Client: How does a small protein hold on to a site that mixes exposed strand backbone, aromatic rings and acidic side chains? My target is Peptidase S1 from Pseudomonadota, and my design is a 65-residue minibinder.

The target sequence: MPHLVSAAAAALVLLAASSAQACPNWQAAPSFGQIELWAGFTPDPYVRNITAGGRYDLARCFGSAGWGGSVAASPDFDLYWRGNSSQLTIAVQSSWDTVLLVNAPDGQWYYSDDVRGTNPAITFQNPQQGLYDIWIGAYGGGRGLPGQLIITELPY

The starting binder: QELSKAEFERLLAIITAALRAQGYEVEAVMFEGDRLRASVRDDRSGRDAEGFMDKRDTRYVTVRQ

Structure prediction before any mutation:
């Protein structure tokens, strides 16, 4: 009559779930929305109002990369890119010192802090089709900083 | 009321297929106010138009010029 059923196995699952919240989560739903754009889209540029920043320090999350600034856990915006183009630029326009962080369809991370004064931009040559998860961060920290996300195929 | 990645991707496939079947080239799709809105171009005339699909009733995709 062996009926030794121990409930002890359930305790180990709880420890793994609570430590994963330190850094940007590209799998999360975007806070300011999503769009699919095809090469040749109009109007170009596409412009979306956003707020920059969050409490997750990029230096802690990306170690030796030297990336400064703070972001939200969730992406601020998701871009689904389709078609063939020679270039695609993702940029931020703000009176605040912002940074831009992108997870591209190949899974690689891209970062920019100052291309036009304090405004960041990333230009992808021959951009891969797929999902670009976009964060807009605050260089000196903080959150709720107003800005505009810009997506364009035109020279930037 | 932002959509999850899975929800947006599902609705995107539906509206895109429907608009292409009606003879439109899709340029952009976004989610606004409980519906998807698409910027499209008529394949034959080249004119710009907009397509709409309610997220809760995917049976109908309407086009407005």
């Amino acid at each position: 009559m062996p009926h030794l059923v121990s409930a002890a196995a359930a305790a180990l699952v709880l420890l793994a779930a609570s430590s994963a919240q330190a850094c940007p989560n590209w799998q999360a739903a975007p806070s300011f929305g999503q769009i699919e754009l095809w090469a040749g889209f109009t109007p170009d540029p596409y412009v979306r109002n956003i707020t920059a920043g969050g409490r997750y320090d990029l230096a802690r999350c990306f170690g030796s990369a030297g990336w400064g600034g703070s972001v939200a856990a969730s992406p601020d915006f998701d871009l689904y890119w389709r078609g063939n183009s020679s270039q695609l630029t993702i940029a931020v326009q703000s009176s605040w010192d912002t940074v831009l962080l992108v997870n591209a369809p190949d899974g690689q991370w891209y970062y920019s802090d100052d291309v036009r004064g304090t405004n960041p931009a990333i230009t992808f040559q021959n951009p891969q089709q797929g999902l670009y998860d976009i964060w807009i961060g605050a260089y000196g920290g903080g959150r709720g900083l107003p800005g505009q996300l810009i997506i364009t195929e035109l020279p930037y | 009321q932002e959509l999850s990645k899975a929800e947006f991707e599902r609705l995107l496939a539906i509206i895109t297929a429907a608009l292409r079947a009606q003879g439109y080239e899709v340029e952009a799709v976004m989610f606004e106010g409980d519906r998807l809105r698409a910027s499209v171009r008529d394949d034959r005339s080249g004119r710009d138009a907009e397509g709409f699909m309610d997220k809760r009733d995917t049976r109908y995709v309407t086009v407005r010029q």

Consultant: Polar groups that give up water need new partners, while rings need something to rest against. Here the binder's first strand pairs with the target backbone at E36 and W38. On its first helix, F8 and E9 lie against target Y80, and K5 reaches target D78 and D133. All structures and binding outcomes we discuss are computed, not measured.

Client: What does V29->M do in the binder's first strand?

Consultant: It gives a predicted loss, so the start remains our template, the design that receives the next replacement. V29 makes a backbone hydrogen bond with target E36. The methionine variant cannot be placed reliably, so I can only infer that a compact, beta-branched residue suits this strand better.

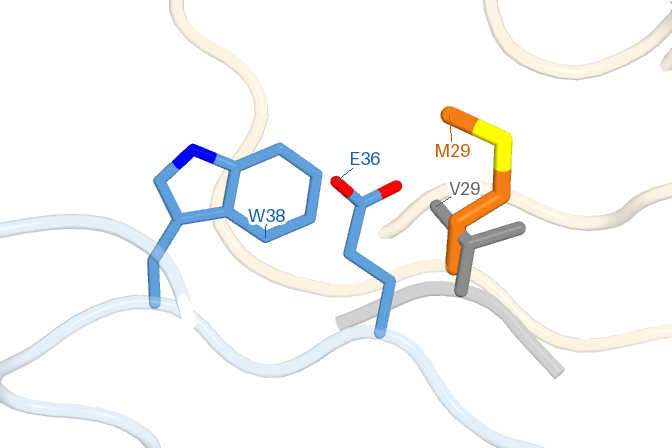
V29->M beside target E36 and W38, with the old side chain gray, the new one orange and target residues blue. Only one of the repeated predictions is pictured each time, with dashes for its possible hydrogen bonds; the text goes by what most predictions agree on, which may be fewer bonds.

Client: And E2->N, in the binder's opening loop?

Consultant: Predicted affinity rises, and N2 enters the template. Glutamate only grazes the target from P30 to Q34, whereas asparagine hydrogen-bonds to the backbone of P30 and S31 and rests against G33. Its amide can donate hydrogen bonds, which a carboxylate cannot, and that probably explains the gain.

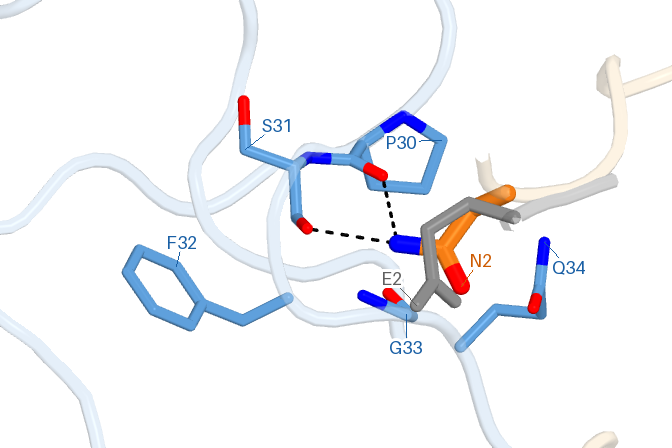
E2->N alongside the target stretch from P30 to Q34.

Client: How does F8->Y fare in the first helix?

Consultant: It is predicted to destabilize the complex severely, so F8 stays. Phenylalanine sits against target Q34 and Y80, and with tyrosine there is no trustworthy binding geometry. The added hydroxyl may lack either room or a hydrogen-bonding partner.

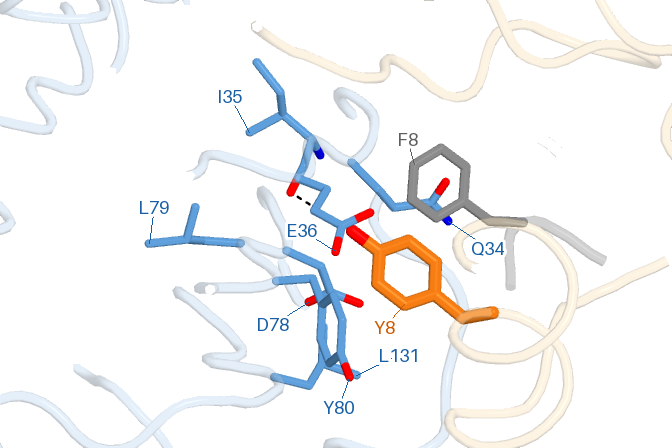
F8->Y among target Q34, I35, E36, D78 and Y80.

Client: What about E27->L + Y60->N?

Consultant: The pair brings a predicted gain, and both join the template. Binder strand position 27 keeps its backbone hydrogen bond to target W38, while loop position 60 has no lasting target contact before or after. The contacts do not explain the gain, and neither replacement can be credited alone.

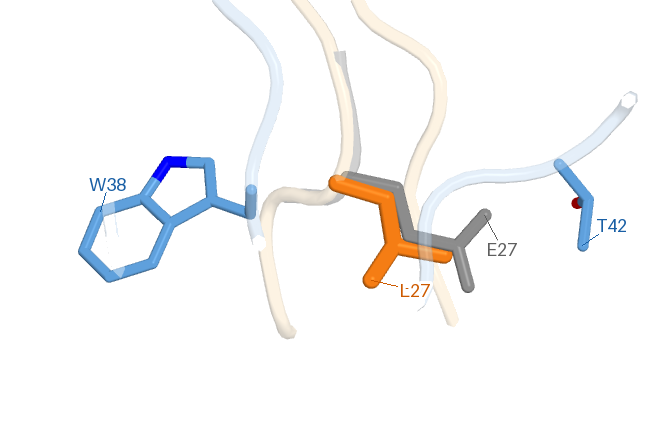
E27->L near target W38 and T42.

Client: Suppose we make N2->E + N60->Y.

Consultant: Predicted affinity falls, and the template keeps both asparagines. Binder position 2 trades a hydrogen bond to the target S31 backbone for packing against A29, and position 60 still has no steady partner. The lost bond is a plausible cause, given the earlier result at position 2, though this variant does not isolate it.

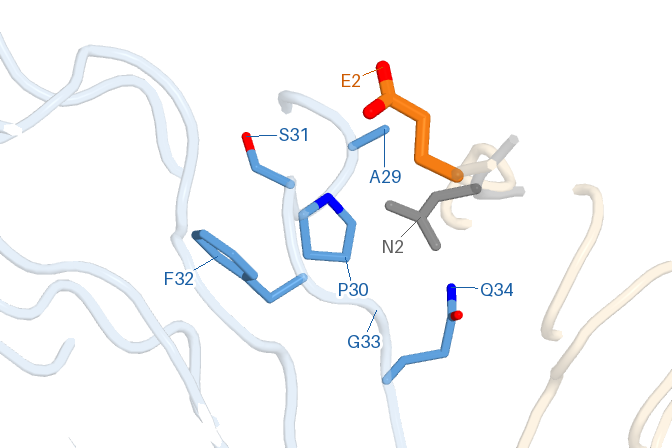
N2->E alongside target A29 through Q34.

Client: Back on the helix, what happens with E9->Y?

Consultant: It is disfavored by the calculation and is dropped. Glutamate both leans on target Y80 and hydrogen-bonds to it. Tyrosine keeps only the packing, and a new contact between binder F8 and target I35 apparently does not compensate.

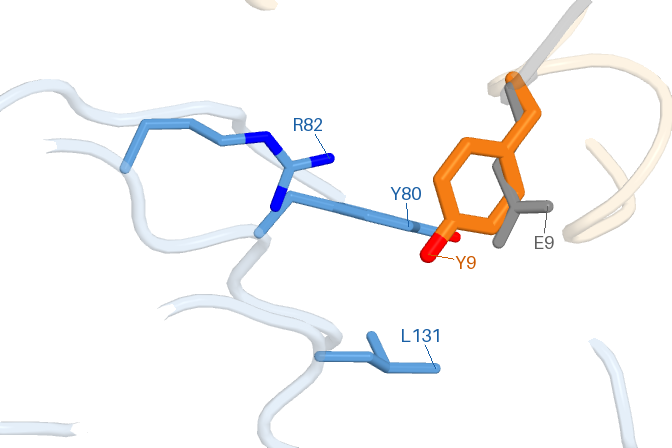
E9->Y with target Y80, R82 and L131.

Client: And D48->L, in the third strand?

Consultant: This is predicted to stabilize the complex, so the template takes L48. Aspartate has no persistent target contact, while leucine brushes target T42, and binder F8 gains packing against target I35. The direct contact is light, so removing a charge near the interface or improving strand propensity may also contribute.

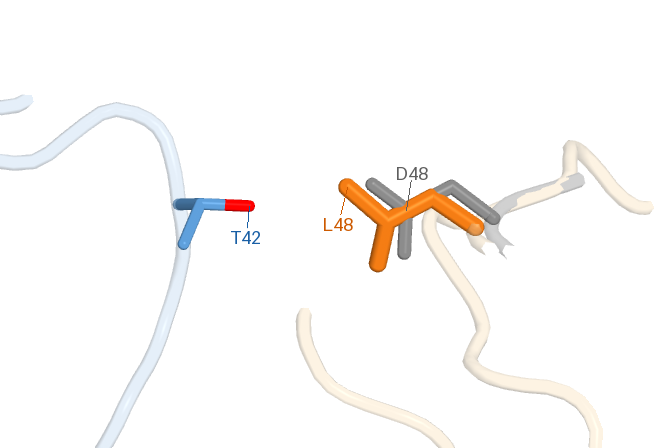
D48->L next to target T42.

Client: What does E9->D do?

Consultant: Predicted affinity is lower, and E9 remains. Aspartate forms a salt bridge with target R82 but gives up the hydrogen bond and packing with Y80, although binder L12 now meets that ring. Together with the tyrosine variant, this suggests that position 9 needs a hydrogen-bonding group at glutamate's reach.

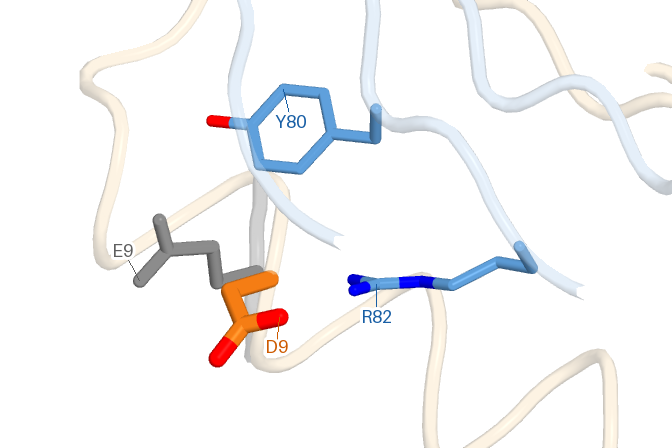
E9->D with target Y80 and R82.

Client: How about L27->F in the first strand?

Consultant: Predicted affinity is essentially unchanged, so the template keeps leucine. The backbone bond to target W38 persists, and the ring adds packing against target F41 and T42. More contact does not necessarily bring a predicted gain.

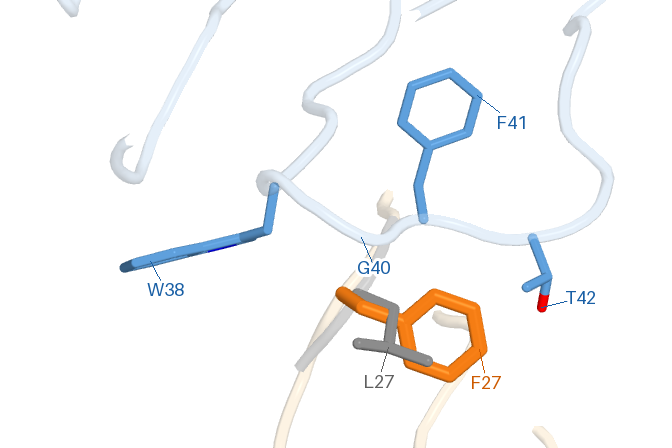
L27->F near target W38, G40, F41 and T42.

Client: Further along that strand, M30->V?

Consultant: The calculation has no real preference, and M30 stays. Both side chains lie against target I35, so either hydrophobic shape seems adequate.

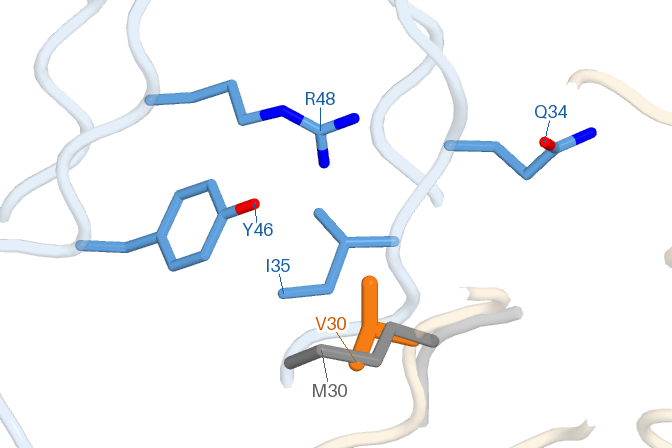
M30->V with target Q34, I35, Y46 and R48.

Client: What follows from K5->R on the helix?

Consultant: A predicted loss, so lysine is retained. Both residues form salt bridges with target D78 and D133 and lie against Q27 and L131. However, lysine hydrogen-bonds to the backbone of target W26 and A28, and arginine loses the bond to A28. The compact ammonium group probably fits this cluster of acceptors better than a broad, flat guanidinium.

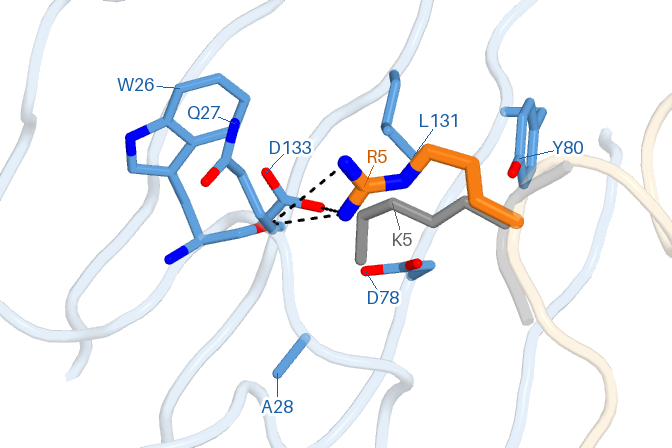
K5->R among target W26, Q27, A28, D78, L131 and D133.

Client: And S4->T, just before the helix?

Consultant: Predicted affinity holds about level, and the template keeps S4. Serine skims target A29 and Q34, and threonine skims only A29. Binder F8 also loses its packing against target I35, at no evident cost.

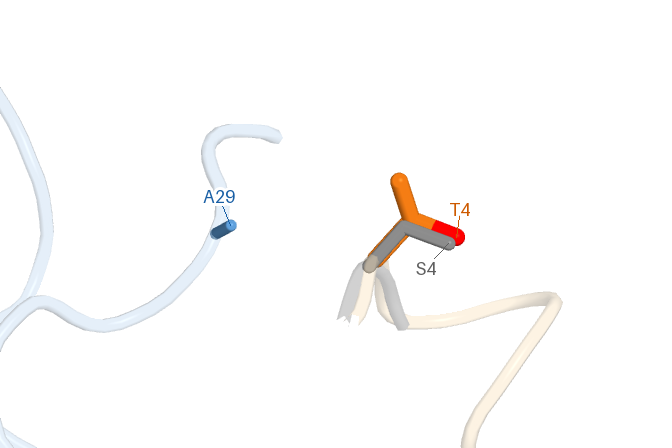
S4->T beside target A29.

Client: What about L27->K + L48->M?

Consultant: The pair is neutral in the calculation, so both leucines stay. K27 preserves the backbone bond to target W38 and adds a hydrogen bond to the A39 backbone. M48, like leucine, makes only glancing contact with target T42. Each replacement may be harmless, or their effects may cancel.

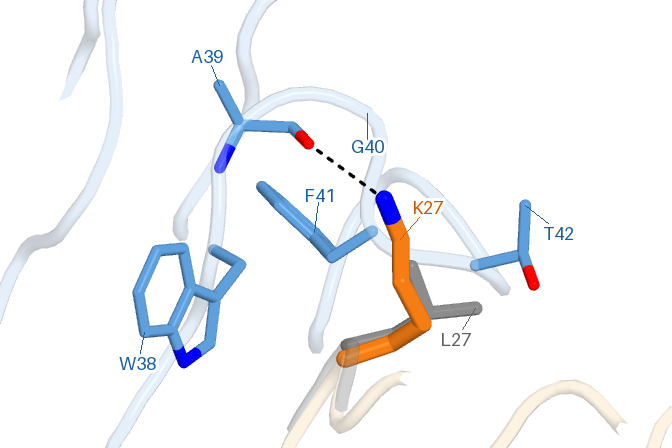
L27->K alongside target W38 through T42.

Client: How does L12->N fare on the helix?

Consultant: There is no appreciable predicted change, and the template stands. Asparagine rests against target E36, as leucine does, and also hydrogen-bonds to it. Binder F8 meanwhile exchanges contact with target I35 for E36. The new bond may only repay the cost of taking the amide out of water.

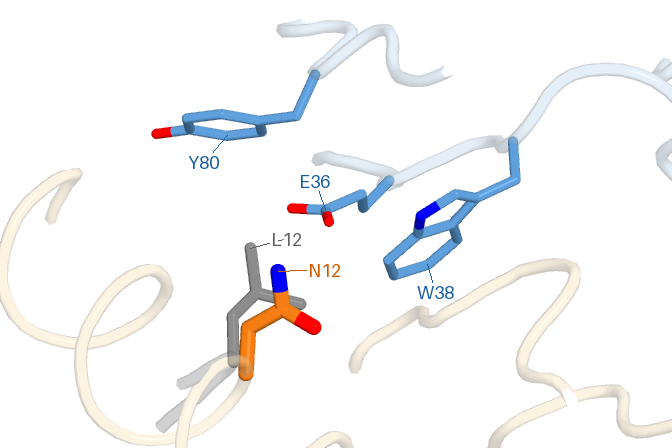
L12->N with target E36, W38 and Y80.

Client: And T16->V + F31->P?

Consultant: Predicted affinity is about the same, so neither is adopted. On the helix, T16 lightly touches target E36, and valine extends that faint contact to W38. In the first strand, proline sits more closely against target Q34 than phenylalanine does. Their separate effects are unknown.

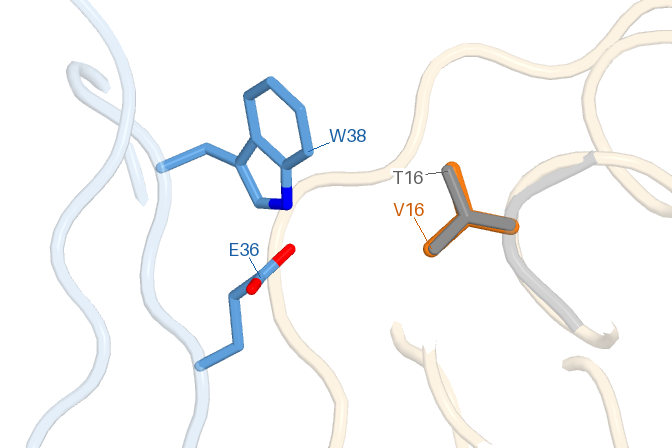
T16->V near target E36 and W38.

Client: What does L12->S do?

Consultant: It is favored by the calculation and enters the template. Serine replaces leucine's packing against target E36 with a hydrogen bond, and binder F8 gains contact with E36 while keeping I35. Asparagine also bonds to E36 without a predicted gain, so the bond alone seems insufficient. Serine's smaller size may let the helix settle more comfortably.

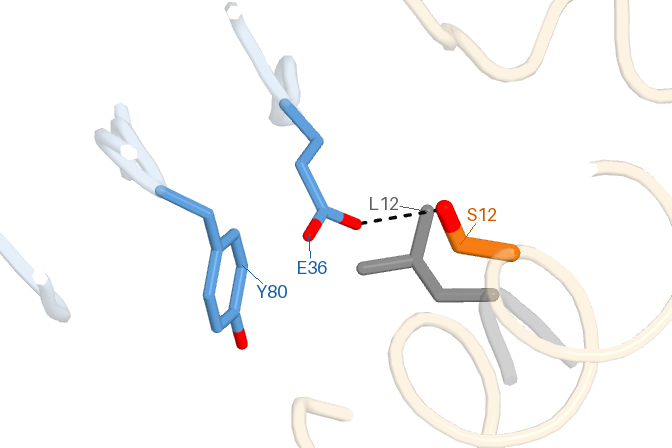
L12->S with target E36 and Y80.

Client: Which design comes out best overall?

Consultant: The one carrying E2->N + L12->S + E27->L + D48->L + Y60->N. Its predicted affinity is far higher than the start's, and its interface is modelled with confidence.

Its sequence: QNLSKAEFERLSAIITAALRAQGYEVLAVMFEGDRLRASVRDDRSGRLAEGFMDKRDTRNVTVRQ

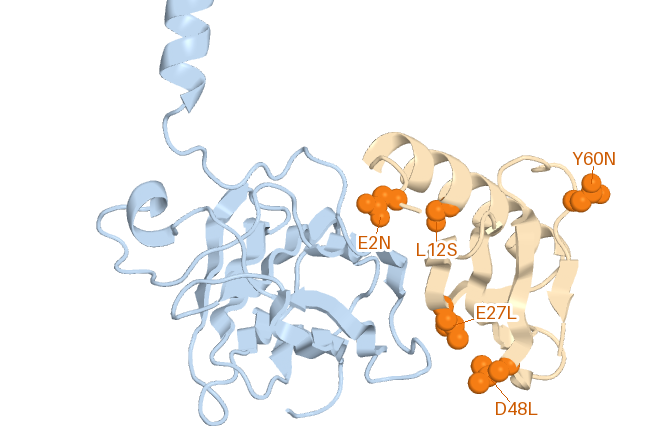
The final complex, with the target pale blue, the binder pale orange and side chains that differ from the start as orange spheres.

Client: So what does this target want from a binder?

Consultant: The predictions favor a helix with closely matched side chains: lysine at 5 for target D78, D133 and the nearby backbone, phenylalanine at 8 against target Q34 through E36 and Y80, glutamate at 9 for Y80, and a small hydrogen-bond donor at 12 for E36. Ahead of the helix, they favor asparagine at 2 for the backbone of target P30 and S31.

They also favor strand pairing, from binder positions 27 and 29 to target W38 and E36, with valine at 29. Position 27 is more tolerant, methionine or valine at 30 covers target I35, and leucine is preferred to aspartate at 48, near target T42. The replacements to avoid on these predictions are tyrosine at 8 above all, then arginine at 5, aspartate or tyrosine at 9, methionine at 29 and glutamate at 2.